A helical minibinder against a Solitalea cell wall hydrolase

The starting design is a 65-residue minibinder that lays two helices against its target, a cell wall-associated hydrolase (invasion-associated protein) from Solitalea, or possibly one domain of it. Binding has not been measured, and every structure and outcome here is a computed prediction.

Target: MKNVKPKLYVLILLISFSACGTKKIASTGYPGSSGYVTELNAKTYATVKDKYILGFYAQELGINEKDLKDISLYRFIDEWMGVPYRIGGNSKSGIDCSGLTNLLYRNVYQVAIPRTTSQIYNKISTKPYTNLNEGDIVFMNYDGKKNSHVGIYLRNGRFFHASTSKGVMISDFNQPWYKKAYSVGGEVKR

Starting design: MSPAEGRRRRHVERFQRGERLFREEIARLAASGEATEENLEKAFKAWFARRREASRQYDEEKRRE

The two are predicted to dock like this:
Amino acid sequence: MKNVKPKLYVLILLISFSACGTKKIASTGYPGSSGYVTELNAKTYATVKDKYILGFYAQELGINEKDLKDISLYRFIDEWMGVPYRIGGNSKSGIDCSGLTNLLYRNVYQVAIPRTTSQIYNKISTKPYTNLNEGDIVFMNYDGKKNSHVGIYLRNGRFFHASTSKGVMISDFNQPWYKKAYSVGGEVKR
Amino acid sequence: MSPAEGRRRRHVERFQRGERLFREEIARLAASGEATEENLEKAFKAWFARRREASRQYDEEKRRE
Repeated sequence: MKNVKPKLYVLILLISFSACGTKKIASTGYPGSSGYVTELNAKTYATVKDKYILGFYAQELGINEKDLKDISLYRFIDEWMGVPYRIGGNSKSGIDCSGLTNLLYRNVYQVAIPRTTSQIYNKISTKPYTNLNEGDIVFMNYDGKKNSHVGIYLRNGRFFHASTSKGVMISDFNQPWYKKAYSVGGEVKR
Repeated sequence: MSPAEGRRRRHVERFQRGERLFREEIARLAASGEATEENLEKAFKAWFARRREASRQYDEEKRRE
């Protein structure tokens, strides 16, 4: 199931990859001192970033770092944190709740799910709140409308979503407003 | 512009400014040979602290409006 469009692959190839073999991220040629700008070591930067992500998000979720197994999920979360909300949005300029969920599933799990909240709802098998696992999809009722908001469950009541007011963030179903808004959650049907 | 629209725009601006500051700090550390593990960790922590402060400021403005 590797049916990626050529344009997407070309973009990915230009940005990343095996490019890890490149030790330099930026250099300005700094003439005034011993001559050379010291360049960022890409491997050291990536290693420190992953260490930061594991430590930080484990603390946010109230778990031990060793129990945070899915670094690709938390790299995605960290990359998108703070992006503003925009109805119909699909970019760092703005993204909406179902767009973020759709993009996360595609990029982290390599699973295609529908673009709209209602269509995503039709693709899940619901389960009790106490049985939710990291990566399960969760729905909320906003403004009296059933299953009008969607996100990704993490751990200990925390979930990842594009907040209509604050943008992309981790929120907590243990907070009164979100506890009342919670509707249903589950895993994508196979 | 409504108060809610203004509040959301300021929130976006705070996040974008914080991201720019973070990228500039990483570039500065790289240019000066100070991109050690310790200094990189400090830069990541500072970036996240700015994210939390932006959220706090948003909530405070909402309460006042």

Binder residues I26, L40, F44 and F48 cover a helical patch of the target that includes Y45, V48, Y52 and F56. Binder E41 and R51 form salt bridges with target K51 and D78, respectively. Further along, binder R8, V12 and F15 meet the target's loops, while binder H11, Y58 and D59 gather around target K166.

What does F44W do, given that binder F44 nestles among target Y45, V48, K49 and Y52? The variant underperforms the start by a wide margin in silico. It cannot be placed reliably on the target, which suggests that this site has room for a phenyl ring but not a larger indole.

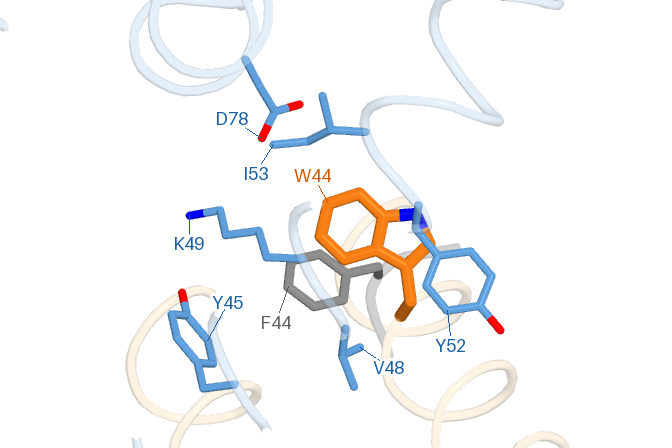
F44W among target Y45, V48, K49 and Y52, with the old side chain gray, the new one orange and target residues blue. Each close-up shows one of several predicted models, with close polar atoms joined by dashes; some don't hold up in repeat predictions, and the text doesn't count them.

Binder F15 rests against target loop residues M81 and G82, so what comes of adding a hydroxyl with F15Y? The result is about level, and the start remains the working design. In a shifted pose, tyrosine keeps those contacts and hydrogen-bonds to the M81 backbone. The bond may only repay the cost of taking the hydroxyl out of water.

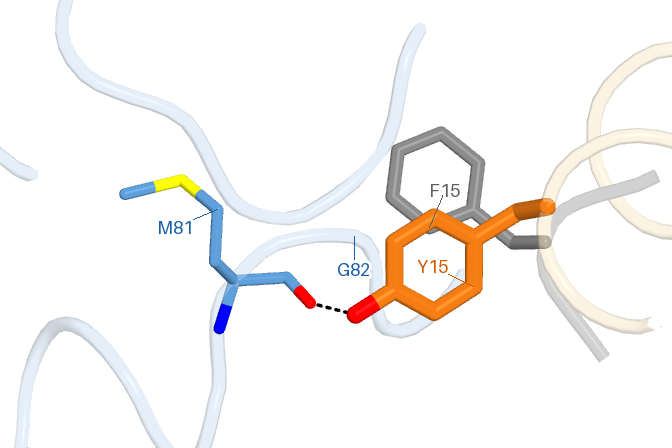
F15Y beside target M81 and G82.

How does H11F fare, replacing a binder histidine that lies against target K166? It underperforms and is set aside. The pose moves, and phenylalanine finds no lasting partner. A polar ring probably suits the surroundings of this lysine better.

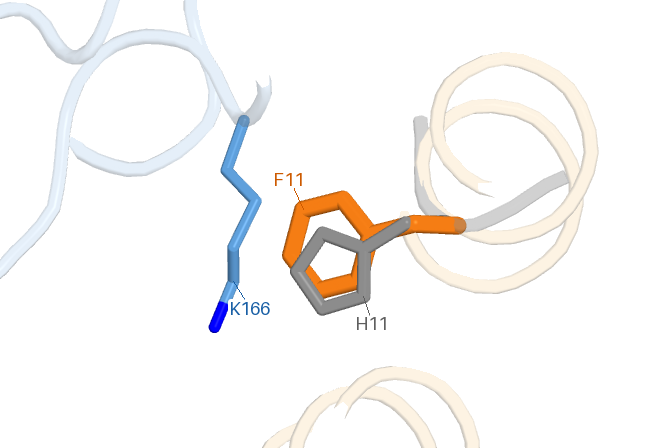
H11F near target K166, with the old binder laid onto the new pose.

Does E37A matter, when binder E37 only grazes target V48? The variant underperforms in silico, so glutamate stays. Alanine grazes the same residue in a shifted pose, and the contacts do not explain the loss.

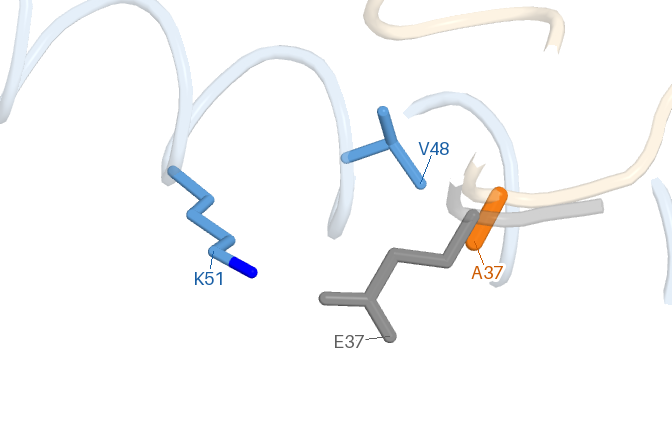
E37A near target V48 and K51.

What about A30V, which enlarges a first-helix residue in faint contact with target T38, E39 and L40? It performs much like the working design and is not kept. The binder shifts and valine meets target Y9, apparently for no net benefit.

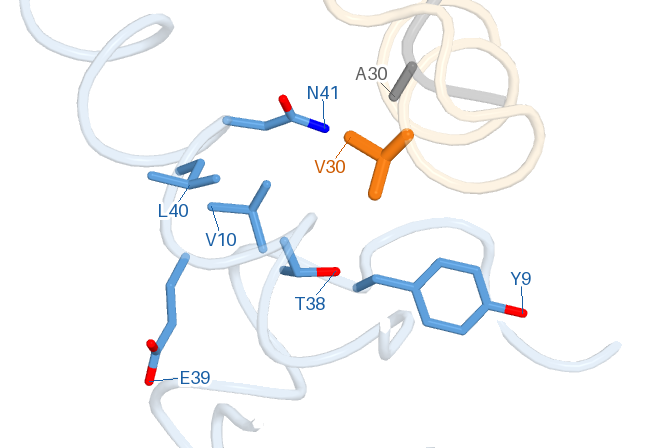
A30V with target Y9, T38, E39 and L40.

Binder S55, on the second helix, just brushes target K166, so what follows from S55D? This variant outperforms the start in silico and becomes the working design. The pose adjusts, though aspartate still makes only light contact with K166. Attraction between opposite charges, which needs no tight packing, is a plausible reason.

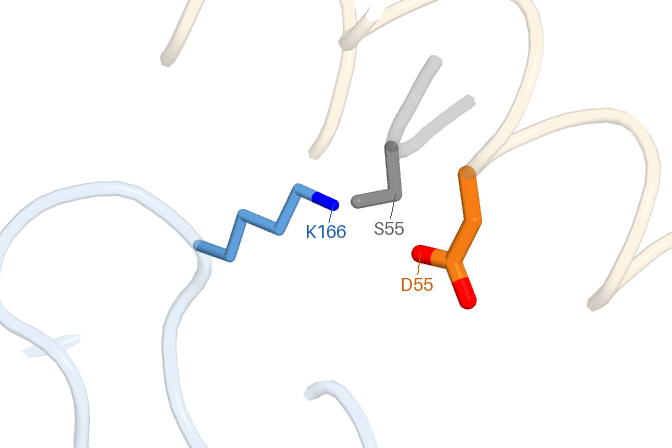
S55D beside target K166.

What happens when Y58W puts a larger ring where binder Y58 leans on target K166? It outperforms the working design and is carried forward with S55D. Tryptophan spans target S165 and K166, and as the pose shifts, binder F48 reaches target I53 and binder D55 takes over from D59 in the salt bridge to K166. The broader ring probably covers the loop better, and the repositioning may also help.

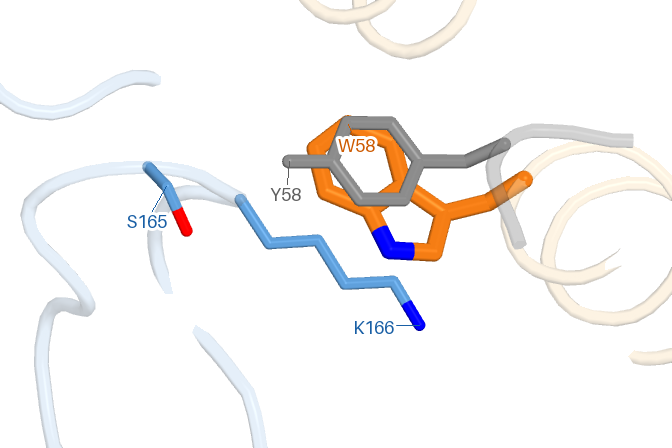
Y58W against target S165 and K166.

With binder D55 now salt-bridged to target K166, what is the effect of D55P? The variant underperforms badly in silico. The binder moves, and proline hardly reaches the lysine. Losing the charge pair is a likely cause, as is proline's tendency to distort a helix.

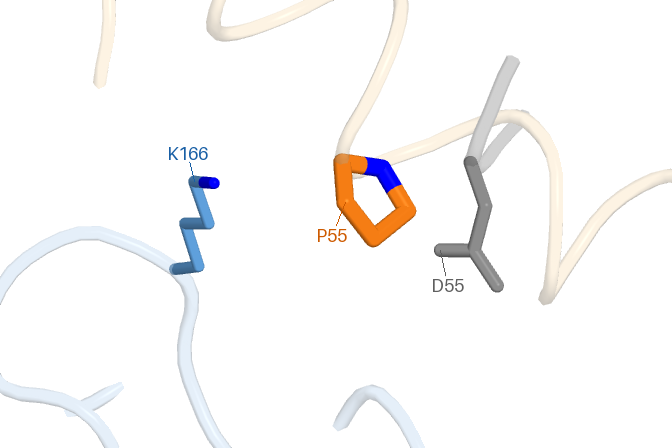
D55P near target K166.

How do G33E and L40N fare together, when binder loop residue G33 has no stable contact and L40 sits against target T44, Y45 and V48? The pair greatly underperforms, and no dependable pose emerges. A polar asparagine plausibly suits this largely hydrophobic patch poorly, but losing the flexible glycine could also contribute.

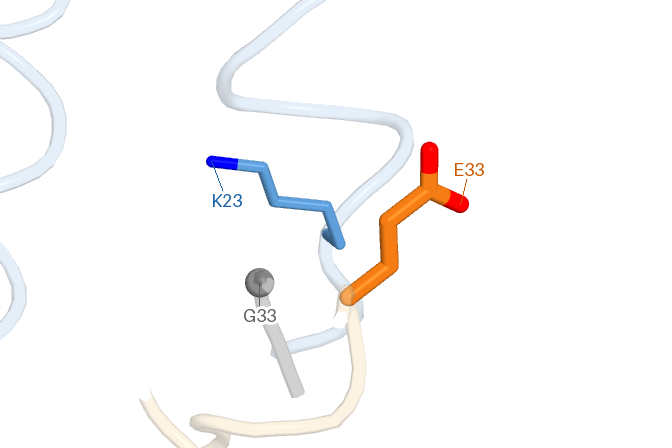
G33E near target K23, with the variant laid onto the earlier design's pose.

Binder F48 touches target Y52, I53, F56 and D78, while binder R52 lies on target F56 and hydrogen-bonds to Q59, so what do F48K and R52N do? In silico, they underperform severely, leaving the binder's placement uncertain. Giving up both an aromatic ring and a long arginine may uncover the area around F56, though neither change is tested alone.

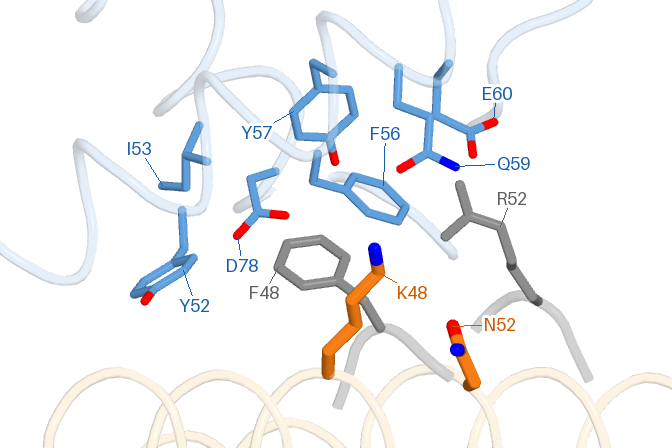
F48K and R52N with target Y52, I53, F56, Q59 and D78.

What if F15I puts a branched aliphatic side chain where the binder's ring meets target M81 and G82? The variant falls far below the working design and has no reliable pose. Since tyrosine is tolerated here, the loop seems to need a flat aromatic face, which isoleucine lacks.

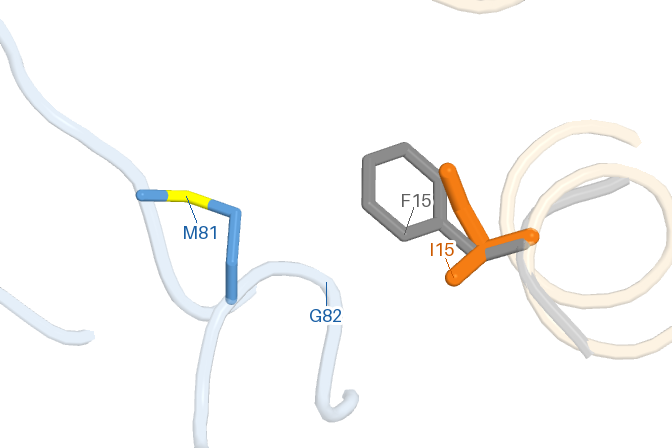
F15I beside target M81 and G82, with the variant laid onto the earlier design's pose.

Binder R8 lies along target S165, so does R8K make a difference? Performance is essentially unchanged, and arginine is retained. Lysine makes the same contact, suggesting that either long, positive side chain serves.

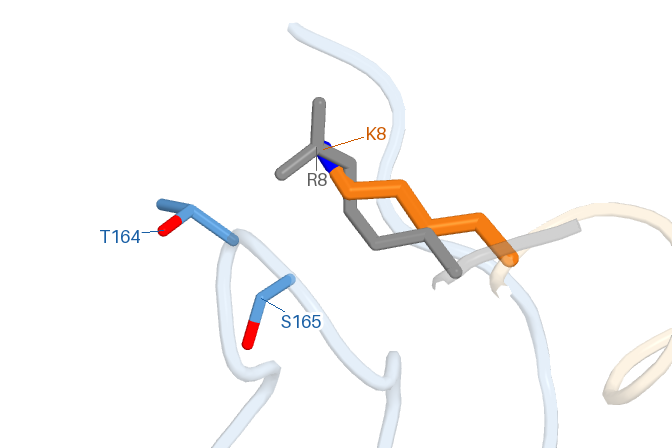
R8K near target T164 and S165.

What results from G33Q with R52D, changing the binder's unengaged loop glycine and the arginine that contacts target F56 and Q59? This pair underperforms heavily in silico. In the altered pose, glutamine meets target V37, while aspartate only skims F56 and lacks the bond to Q59. A short acid near target E60 may be unfavorable, but the loop change could share the blame.

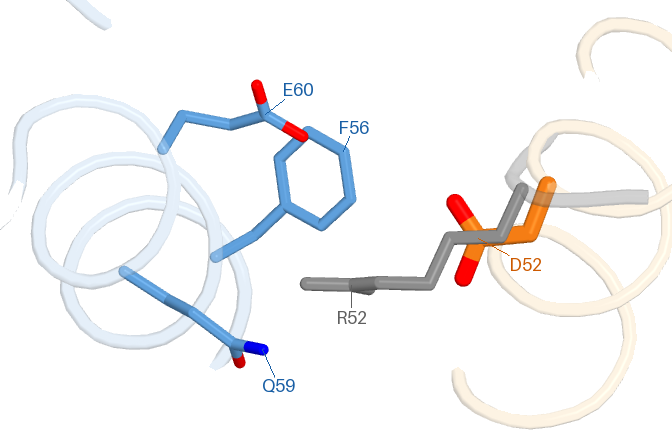
R52D with target F56, Q59 and E60.

Binder I26 contacts target Y45, and binder L40 contacts target T44, Y45 and V48, so how do I26M and L40Y turn out? By a large margin, the variant underperforms. Its position on the target is unresolved. Tyrosine may crowd the patch, or flexible methionine may fit less snugly, and the effects cannot be separated.

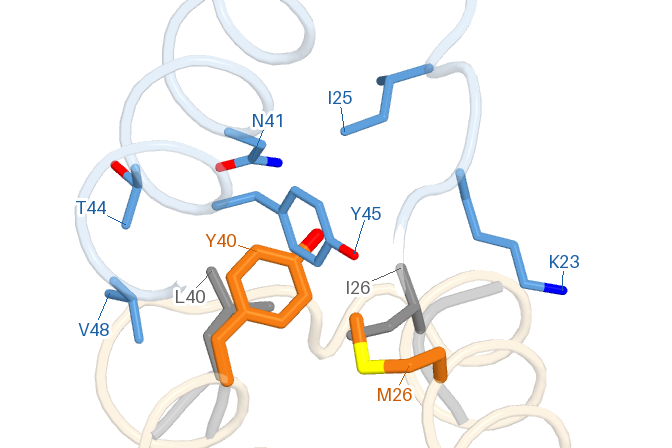
L40Y and I26M around target T44, Y45 and V48.

What does W58E bring, placing an acid where the binder's tryptophan covers target S165 and K166? It underperforms sharply in silico. Glutamate makes only glancing contact and the pose shifts, parting binder H11 and F48 from target K166 and D78, respectively, and breaking binder D55's salt bridge. Ring surface appears to matter more here than a complementary charge.

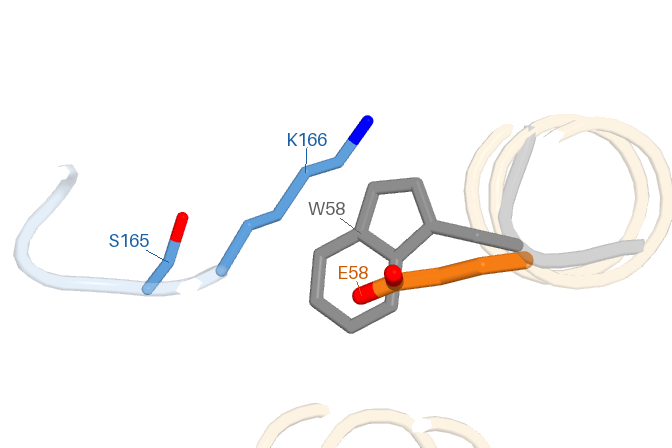
W58E near target S165 and K166, with the old binder laid onto the new pose.

How do F48Y and A54I fare, when binder F48 meets target Y52, I53, F56 and D78 and binder A54 has no persistent partner? Together they outperform the working design in silico, and both are kept. Tyrosine loses the I53 contact, retains the others and hydrogen-bonds to D78, while isoleucine stays unengaged. The new bond is a plausible reason, although an indirect contribution from A54I cannot be excluded.

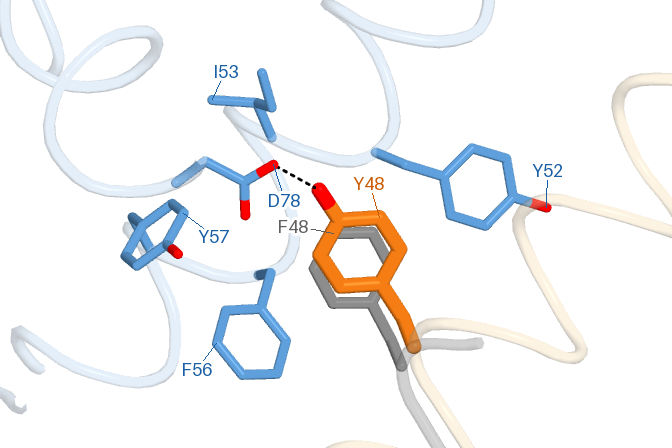
F48Y among target Y52, I53, F56, Y57 and D78.

The best design overall carries F48Y, A54I, S55D and Y58W. It far outperforms the start in silico, and its interface is predicted with confidence.

Final design: MSPAEGRRRRHVERFQRGERLFREEIARLAASGEATEENLEKAFKAWYARRREIDRQWDEEKRRE

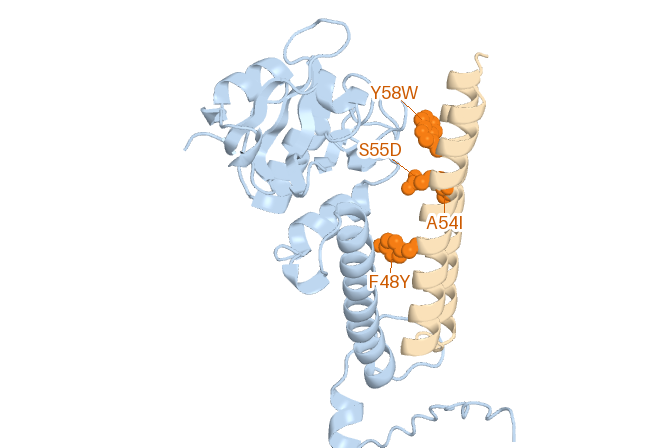
The whole final complex, with the target pale blue, the binder pale orange and side chains that differ from the start as orange spheres.

What does this target want from a binder? On its helical face, the predictions favor aliphatic binder residues I26 and L40 against target Y45, and phenylalanine at binder position 44. They favor an aromatic ring at binder position 48, where tyrosine, tested only alongside A54I, bonds to target D78. Binder E41, R51 and R52 border this core with salt bridges to target K51, D78 and E60, respectively. At the loops, the predictions favor phenylalanine or tyrosine at binder position 15 over target M81 and G82, and binder H11, D55 and W58 around target K166. Binder position 8 accepts arginine or lysine.

In the binder, the predictions disfavor tryptophan at 44, phenylalanine at 11, alanine at 37, proline at 55 and loss of the ring at 15 or 58. Replacing G33, I26, L40 or R52, or putting lysine at 48, also looks risky, though that evidence comes only from paired changes.